The target was a phage gp6-like head-tail connector protein from Bacillota.

Target sequence: MTLEELKNYLRVDGTEEDALLGSIQIAAEKYLENAGIAKDYTNDLYSIAVKLLVTHWYENRNAVVVGSISKNMEFSLSSIMAQLKYCGGDII

Starting antibody Fv, numbered sequentially along each chain: VH: EVQLQESGPSLVKPSQTLSLTCSVTGDSITRGFWSWIRKFPGNKLEYMGYITDEGEIYYHPSLKSRISITRDTSKNQHYLQLSSVTTEDTATYYCANELRGYWGEGTLVTVSA VL: DIVLTQSPATLSVTPGDSVSLSCRASQSVGGLLHWYQQKSHESPRLLIKYTSIRASGIPSRFSGSGSGTDFTLSINSVETEDFGMYFCQQSYSSSWTFGGGTKLEIK

Folding the sequences together gives this model.
Amino acid sequence: MTLEELKNYLRVDGTEEDALLGSIQIAAEKYLENAGIAKDYTNDLYSIAVKLLVTHWYENRNAVVVGSISKNMEFSLSSIMAQLKYCGGDII
Amino acid sequence: EVQLQESGPSLVKPSQTLSLTCSVTGDSITRGFWSWIRKFPGNKLEYMGYITDEGEIYYHPSLKSRISITRDTSKNQHYLQLSSVTTEDTATYYCANELRGYWGEGTLVTVSA
Amino acid sequence: DIVLTQSPATLSVTPGDSVSLSCRASQSVGGLLHWYQQKSHESPRLLIKYTSIRASGIPSRFSGSGSGTDFTLSINSVETEDFGMYFCQQSYSSSWTFGGGTKLEIK
Repeated sequence: MTLEELKNYLRVDGTEEDALLGSIQIAAEKYLENAGIAKDYTNDLYSIAVKLLVTHWYENRNAVVVGSISKNMEFSLSSIMAQLKYCGGDII
Repeated sequence: EVQLQESGPSLVKPSQTLSLTCSVTGDSITRGFWSWIRKFPGNKLEYMGYITDEGEIYYHPSLKSRISITRDTSKNQHYLQLSSVTTEDTATYYCANELRGYWGEGTLVTVSA
Repeated sequence: DIVLTQSPATLSVTPGDSVSLSCRASQSVGGLLHWYQQKSHESPRLLIKYTSIRASGIPSRFSGSGSGTDFTLSINSVETEDFGMYFCQQSYSSSWTFGGGTKLEIK
């Protein structure tokens, strides 16, 4: 996912936060990798998982440490991750 | 081919416990989220709860005092118990892995004296 | 709980018409909004997941769009097999919920 695509999704203008957004995206990819999910932007569910994590950490950056998830998001993210691990079309 | 089948009584008396079994073939119940969902007369759908791939359980708050969801991975089955039923619990009960498109046929349970 | 309000409650159309079904959430659900079809005496059928992803085997005349609180299921050129109930569902909060449904019926 390109930085431009991410900025459009978050509706962020300008370049002031480019380094922050890049770092949050890398953290999201690493979070999923540590959970056993390989990077694959050709899979729409992977892209959705990354967007969910980046949105969560970006919009709550004053209250939530990047790399942590709230309890409200646990089951929504876990459902996507389970589909990525076990559903057809994702042969790993 | 993944198949889900609900089994249990079709008639339950008020104040009793409703017990249903979901038998799954063609996939492991440790792969993905497995839900109990019911449809009331009048075409209203309600989530009752779900069990995650890691075995964590979520119950809908309105049912939390009366519901139990459990599983037996060796039989590839998961179970619903709903205690203290009333006629308002009359519904068709489904087991599902709905975000993968898998649903059981549903079983109508009538609560009547 | 996040309430999903579907409108209209009933939509009467002629085969060949193009239609849009609305689902409005009481708070943002991100893109974690899904659509199901249920015909009489059948189990629900997953149509669209995560706003716009068609499930396997779903015809291209079905499409989903929306964001935040406002979501739409579009059916381009309704066919006779499309009549039945349509439900939206959110998986954003741990308390997953369904909308009240829209009945699509022949005019």

All structures and affinity changes described here came from computational predictions of the interface, and none was measured.

## Mutant 1: heavy-chain 99 and 100, light-chain 96

The first mutant combined heavy-chain L99I + R100N with light-chain W96L. In the starting design, which served as the reference, CDR-H3 Leu99 grazed the target's Ser79 and Gln83, its neighbour Arg100 lay against target Cys87, and CDR-L3 Trp96 rested on target Ser79.

Predicted affinity was essentially unchanged, and the edits were dropped. The antibody shifted on the target: Ile99 settled against Gln83, Asn100 only brushed that residue, and Leu96 met Phe75. Hydrogen bonds also formed from heavy-chain Asp53 to target Tyr86 and from light-chain Lys49 to target Gln83. Gains and losses may have cancelled, but the three edits could not be judged separately.

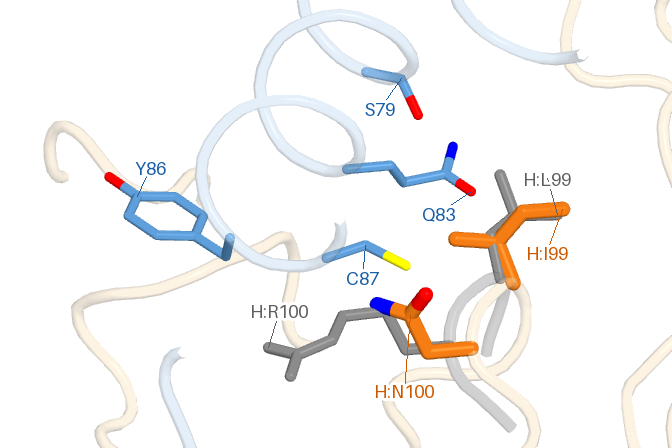
Heavy-chain L99I + R100N near target Ser79, Gln83, Tyr86 and Cys87, with old side chains in gray, new ones in orange and target residues in blue. These views use one predicted model apiece and draw its polar contacts as dashes; some don't hold up in repeat predictions, and the text doesn't count them.

## Mutant 2: light-chain 31

G31E placed an acidic side chain in CDR-L1, where Gly31 had made no consistent contact with the target.

Predicted affinity increased, and this mutant became the reference. Glu31 formed a salt bridge with target Lys51 and leaned against target Tyr9. Elsewhere, light-chain Lys49 gained a hydrogen bond to target Gln83, and the backbone of light-chain Tyr92 gained one to target Ser76. The likely benefit was that an unused position now reached the target with a complementary charge.

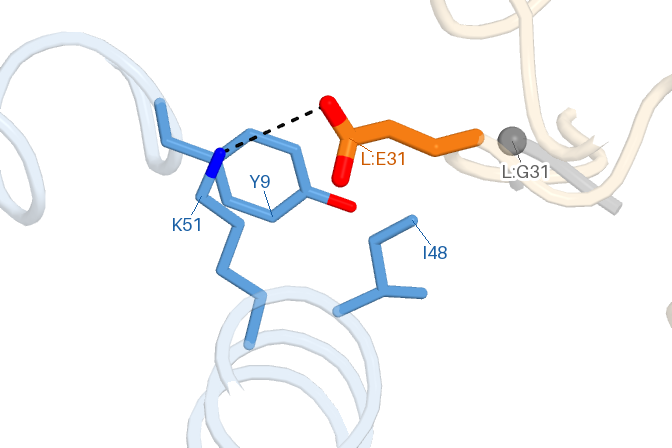
Light-chain G31E with target Tyr9, Ile48 and Lys51.

## Mutant 3: heavy-chain 99

L99T put a smaller, more polar residue in place of the CDR-H3 leucine that lightly touched target Ser79 and Gln83.

This lowered predicted affinity, so Leu99 stayed. Thr99 made the same marginal contacts, while the hydrogen bond between light-chain Lys49 and target Gln83 disappeared. Threonine may have offered too little nonpolar bulk beside the target helix, although its own contacts showed little difference.

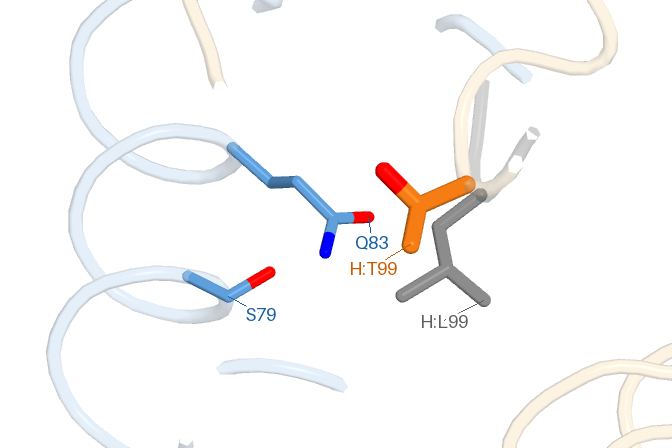
Heavy-chain L99T with target Ser79 and Gln83.

## Mutant 4: heavy-chain 31, light-chain 32 and 94

Heavy-chain R31K was joined with light-chain L32P + S94E. CDR-H1 Arg31 had rested on target Tyr86, CDR-L1 Leu32 on target Leu52, and CDR-L3 Ser94 on target Phe75.

Predicted affinity decreased, and the reference was kept. Each new residue retained its predecessor's partner, and the light chain added contacts with target Ile48 and Ile91. However, light-chain Glu31 lost its salt bridge to Lys51, and light-chain Tyr92 lost its backbone hydrogen bond to Ser76. Proline restricts the backbone and might have repositioned the neighbouring Glu31, but any of the three edits could have contributed.

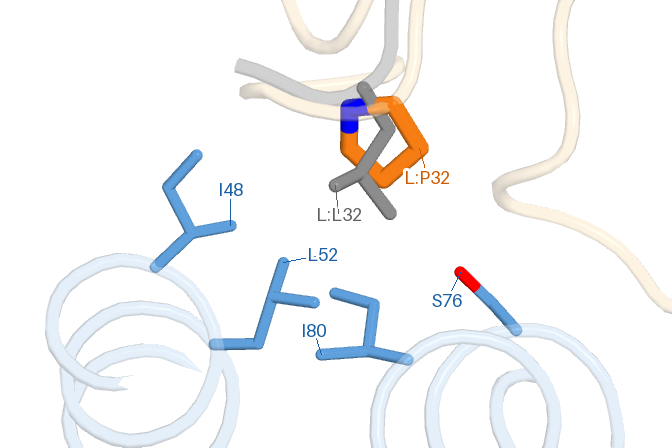
Light-chain L32P with target Ile48, Leu52, Ser76 and Ile80.

## Mutant 5: heavy-chain 56

E56K reversed a charge in CDR-H2. Glu56 lay against target Phe75 and close to the like charge of target Glu74.

There was no appreciable change in predicted affinity, and the edit was not adopted. Lys56 formed a salt bridge with Glu74 and lay alongside it, but no longer touched Phe75. The better charge pairing may have been offset by the lost contact with the aromatic ring. Salt bridges exposed to water also often contribute little.

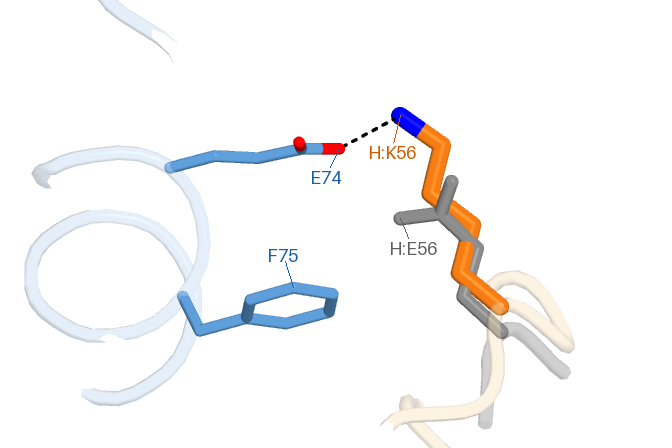
Heavy-chain E56K with target Glu74 and Phe75.

## Mutant 6: light-chain 94

S94V replaced the small CDR-L3 serine touching target Phe75 with a branched hydrophobic residue.

A decrease in predicted affinity followed, and serine was retained. Val94 still touched Phe75, and the contacts did not explain the decline. Together with the mutant containing S94E, the result tentatively suggested that this position had little use for a larger side chain.

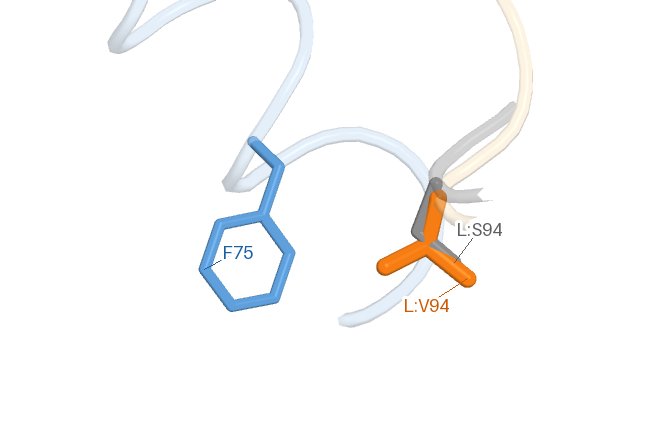
Light-chain S94V with target Phe75.

## Mutant 7: heavy-chain 50

Y50F removed the hydroxyl from a CDR-H2 tyrosine whose ring sat against target Phe75.

Predicted affinity rose, making this the new reference, with light-chain G31E carried along. Phe50 kept the contact with Phe75, and light-chain Trp96 now reached that ring too. Light-chain Ser94 lost touch with it, and the hydrogen bond from light-chain Tyr92 to target Ser76 was also lost. A hydroxyl is costly to bury without a partner, so removing it probably let the aromatic side chains fit together more favourably.

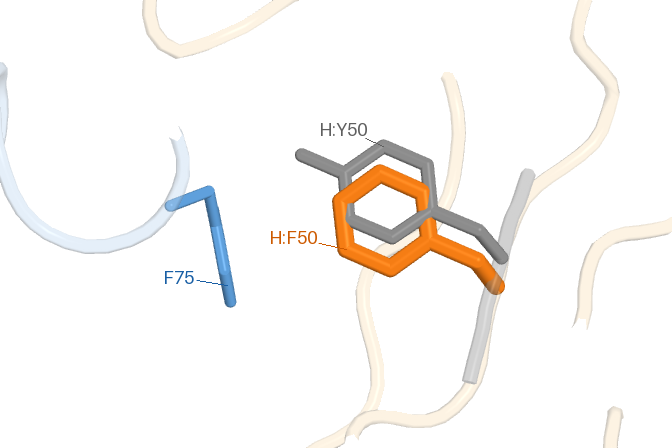
Heavy-chain Y50F with target Phe75.

## Mutant 8: heavy-chain 56

E56K was made again, now with heavy-chain Phe50 present. As before, Glu56 touched target Phe75 and sat near target Glu74.

On this background predicted affinity decreased, and Glu56 remained. Lys56 again paired with Glu74 and gave up Phe75, this time without nestling against Glu74 as well. Across both mutants, keeping contact with Phe75 seemed to be worth at least as much as correcting the apparent charge mismatch.

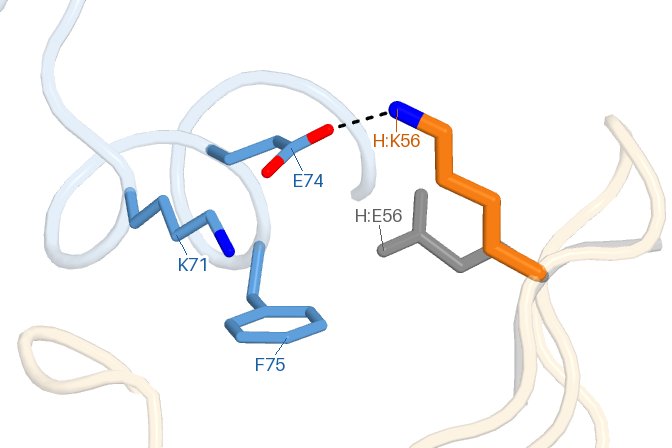
Heavy-chain E56K with target Lys71, Glu74 and Phe75.

## Mutant 9: heavy-chain 100

R100F exchanged the flexible, charged CDR-H3 arginine lying against target Cys87 for an aromatic residue.

The edit reduced predicted affinity and was set aside. Phe100 kept the Cys87 contact, and heavy-chain Leu99 drew closer to target Ala82 and Gln83, but heavy-chain Phe33 lost target Phe75. With these neighbours, the ring found no additional partner and may have disturbed the fit farther along the helix.

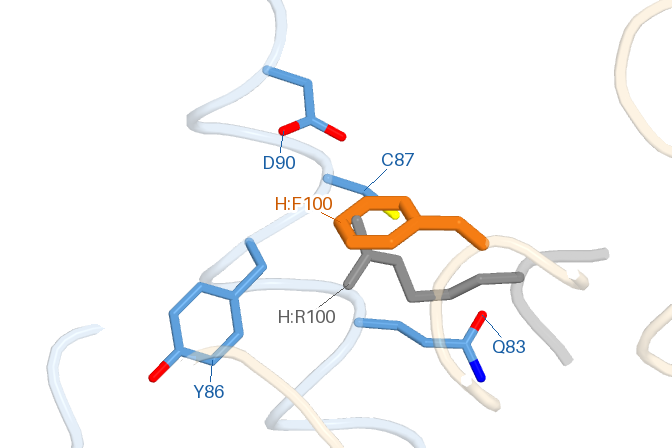
Heavy-chain R100F with target Gln83, Tyr86, Cys87 and Asp90.

## Mutant 10: light-chain 49

K49H altered the framework lysine just before CDR-L2, which donated a hydrogen bond to target Gln83.

Predicted affinity held about level, and the reference stood. The shorter His49 made only glancing contact with Gln83. The lysine's hydrogen bond therefore appeared dispensable, which also made its loss a doubtful explanation for the L99T result.

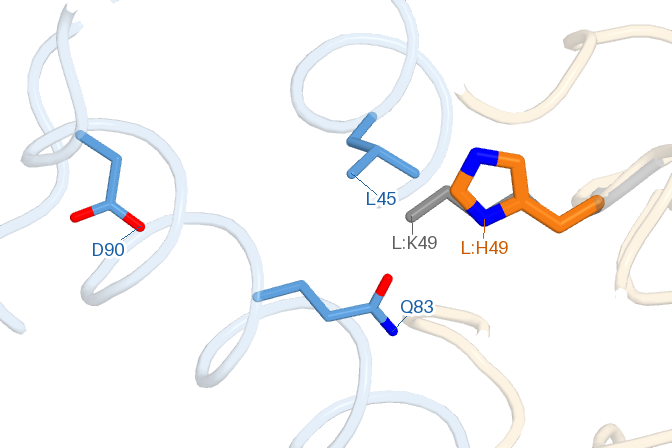
Light-chain K49H with target Leu45, Gln83 and Asp90.

## Mutant 11: heavy-chain 50

F50W enlarged the CDR-H2 ring that rested on target Phe75.

Predicted affinity fell, so Phe50 was kept. Trp50 still met Phe75, but heavy-chain Thr52 no longer did. Heavy-chain Glu56 moved away from target Glu74, and light-chain Lys49 lost its bond to target Gln83. New hydrogen bonds from light-chain Ser94 to target Asn72, and a contact between heavy-chain Asp53 and target Ala82, did not compensate. Phenylalanine had now outperformed both tyrosine and tryptophan, suggesting a site suited to a compact, wholly nonpolar ring.

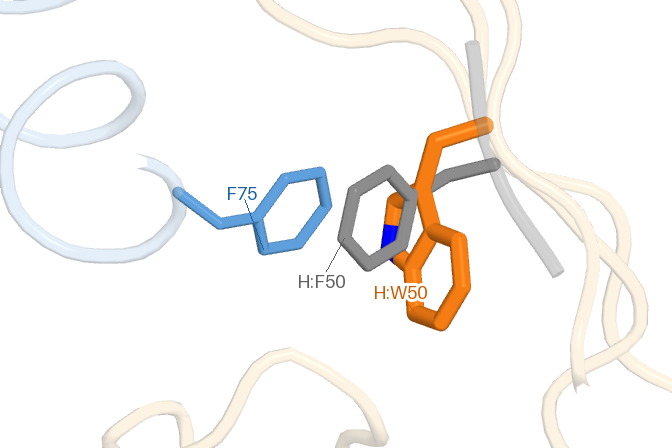
Heavy-chain F50W with target Phe75.

## Mutant 12: heavy-chain 99 and 100, light-chain 53

This mutant paired heavy-chain L99I + R100F with light-chain I53N. Leu99 had only skimmed target Ser79 and Gln83, Arg100 had touched target Cys87, and CDR-L2 Ile53 had lain against target Asp44.

The combination increased predicted affinity, and all three edits entered the reference. Ile99 fitted against Ala82, Gln83 and Tyr86, with its backbone hydrogen-bonded to Gln83. Phe100 covered both Tyr86 and Cys87. Asn53 hydrogen-bonded to Asp44 and touched Leu45, giving the target's acid a polar partner in place of a hydrocarbon.

Elsewhere, light-chain Glu31 reached target Ile48 and light-chain Ser56 reached target Ile92. Heavy-chain Phe33 lost target Phe75, and light-chain Tyr50 lost its hydrogen bond to target Gln83. Since R100F alone had been unfavourable, the other edits either outweighed it or helped its ring fit. No single edit could be credited.

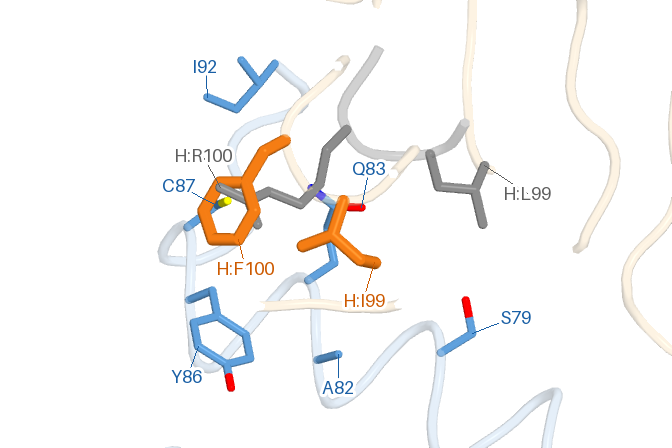
Heavy-chain L99I + R100F with target Ser79, Ala82, Gln83, Tyr86, Cys87 and Ile92, the old binder laid onto the new pose.

## Mutant 13: heavy-chain 101

G101N added a side chain to the CDR-H3 glycine that made faint contact with target Ile92.

Predicted affinity decreased sharply, and the edit was discarded. Asn101 had no stable contact with the target, and losing such a faint one hardly explained the size of the drop. Glycine may have allowed a backbone shape or a close approach that positioned heavy-chain Ile99 and Phe100.

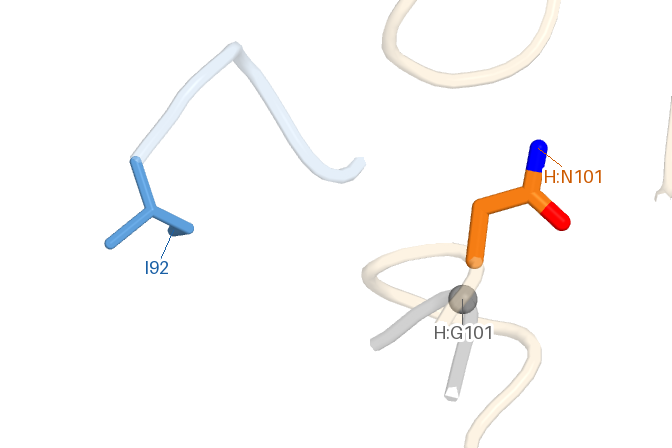
Heavy-chain G101N with target Ile92.

## Mutant 14: heavy-chain 32

G32V introduced a branched side chain in CDR-H1, where Gly32 just reached target Tyr86.

The result was a large decrease in predicted affinity, leaving the reference in place. Val32 made fuller contact with Tyr86, heavy-chain Phe50 reached target Ser78, and light-chain Tyr50 regained its bond to target Gln83. However, heavy-chain Phe33 lost target Ser78 and Ser79, and heavy-chain Thr52 lost target Phe75. The added bulk probably wedged the neighbouring residues away from the helix.

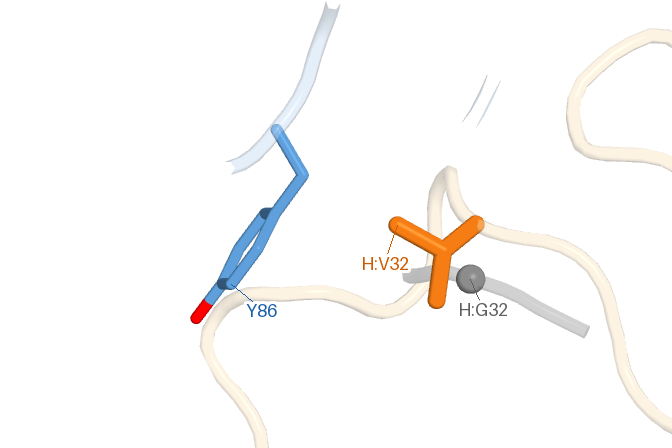
Heavy-chain G32V with target Tyr86.

## Mutant 15: heavy-chain 58

Y58F removed the hydroxyl from another CDR-H2 tyrosine in contact with target Phe75.

Predicted affinity dropped steeply, and Tyr58 was retained. Phe58 still touched Phe75, and light-chain Ser94 returned to it, but heavy-chain Thr52 lost that contact and light-chain Ser56 lost target Ile92. No hydrogen bond from the hydroxyl to the target had been seen, so the size of the effect remained unexplained. The chemistry that helped at heavy-chain position 50 did not transfer, even beside the same target residue.

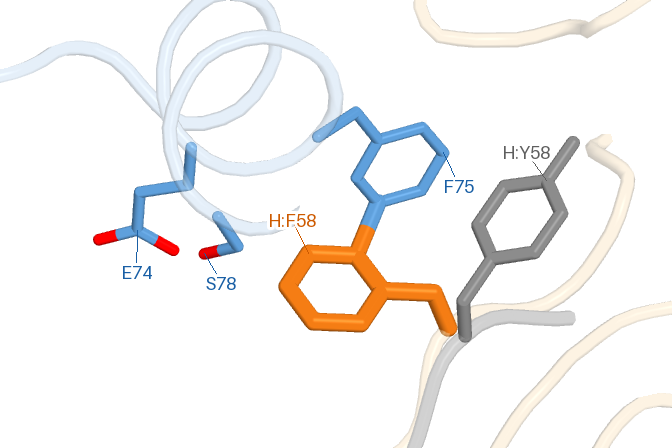
Heavy-chain Y58F with target Glu74, Phe75 and Ser78.

## Mutant 16: light-chain 50

Y50T shortened a CDR-L2 tyrosine that lay across target Leu45, Ile48 and Ile80 and hydrogen-bonded to the backbone of Ile80.

Predicted affinity decreased greatly, and the edit was rejected. The complex could not be modelled with confidence, so no new contacts could be assigned. Threonine was presumably too short either to cover the hydrophobic patch or to reach the backbone.

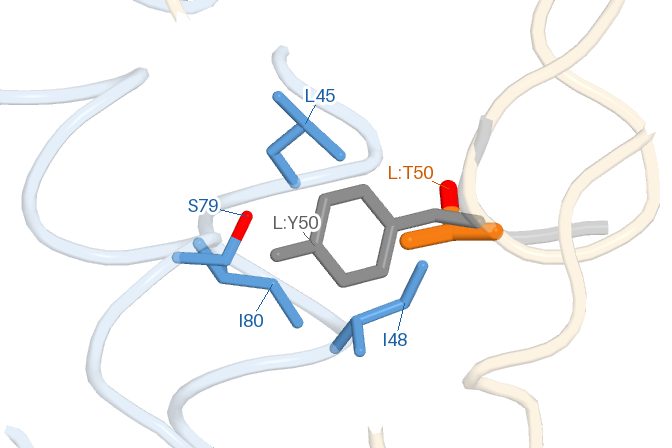
Light-chain Y50T with target Leu45, Ile48, Ser79 and Ile80.

## The final design

The best design was mutant 12, carrying heavy-chain Y50F + L99I + R100F and light-chain G31E + I53N. Its predicted affinity was far higher than that of the starting antibody, and its interface was modelled with confidence.

Final sequences: VH: EVQLQESGPSLVKPSQTLSLTCSVTGDSITRGFWSWIRKFPGNKLEYMGFITDEGEIYYHPSLKSRISITRDTSKNQHYLQLSSVTTEDTATYYCANEIFGYWGEGTLVTVSA VL: DIVLTQSPATLSVTPGDSVSLSCRASQSVGELLHWYQQKSHESPRLLIKYTSNRASGIPSRFSGSGSGTDFTLSINSVETEDFGMYFCQQSYSSSWTFGGGTKLEIK

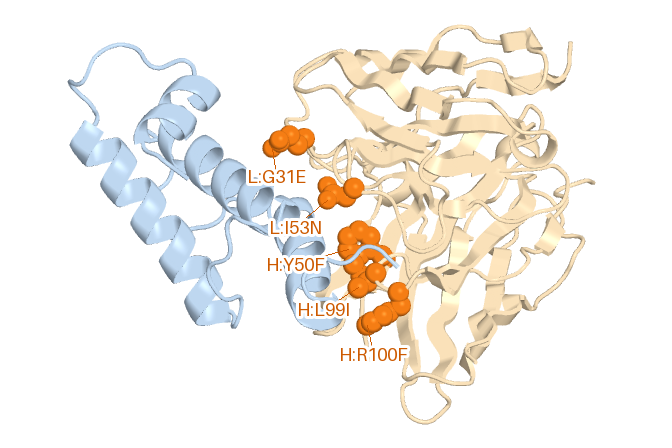
The whole final complex, with the target in pale blue, the antibody in pale orange and side chains that differ from the start as orange spheres.

## What the predictions favoured

The predictions favoured an aromatic cluster around target Phe75, built from heavy-chain Phe50 and Tyr58 and light-chain Trp96, and supported by heavy-chain Thr52 and Glu56. Farther along the helix, heavy-chain Phe33 covered target Ser78, Ser79 and Ala82. The stretch from target Ala82 to Cys87 accepted hydrophobic heavy-chain Ile99 and Phe100, though these helped only as part of a combination with light-chain Asn53.

On the light chain, Tyr50 appeared to anchor the interface, its large ring covering target Leu45, Ile48 and Ile80. Nearby, the predictions favoured an acid at position 31 for target Lys51 and, less certainly, a hydrogen-bond donor at position 53 for target Asp44.

The changes to avoid were side chains in place of heavy-chain Gly32 or Gly101, a small residue at light-chain 50, and loss of the heavy-chain Tyr58 hydroxyl. Also disfavoured were tryptophan at heavy-chain 50, threonine at heavy-chain 99 and valine at light-chain 94. Trading heavy-chain Glu56's contact with target Phe75 for a salt bridge to target Glu74 brought no predicted gain.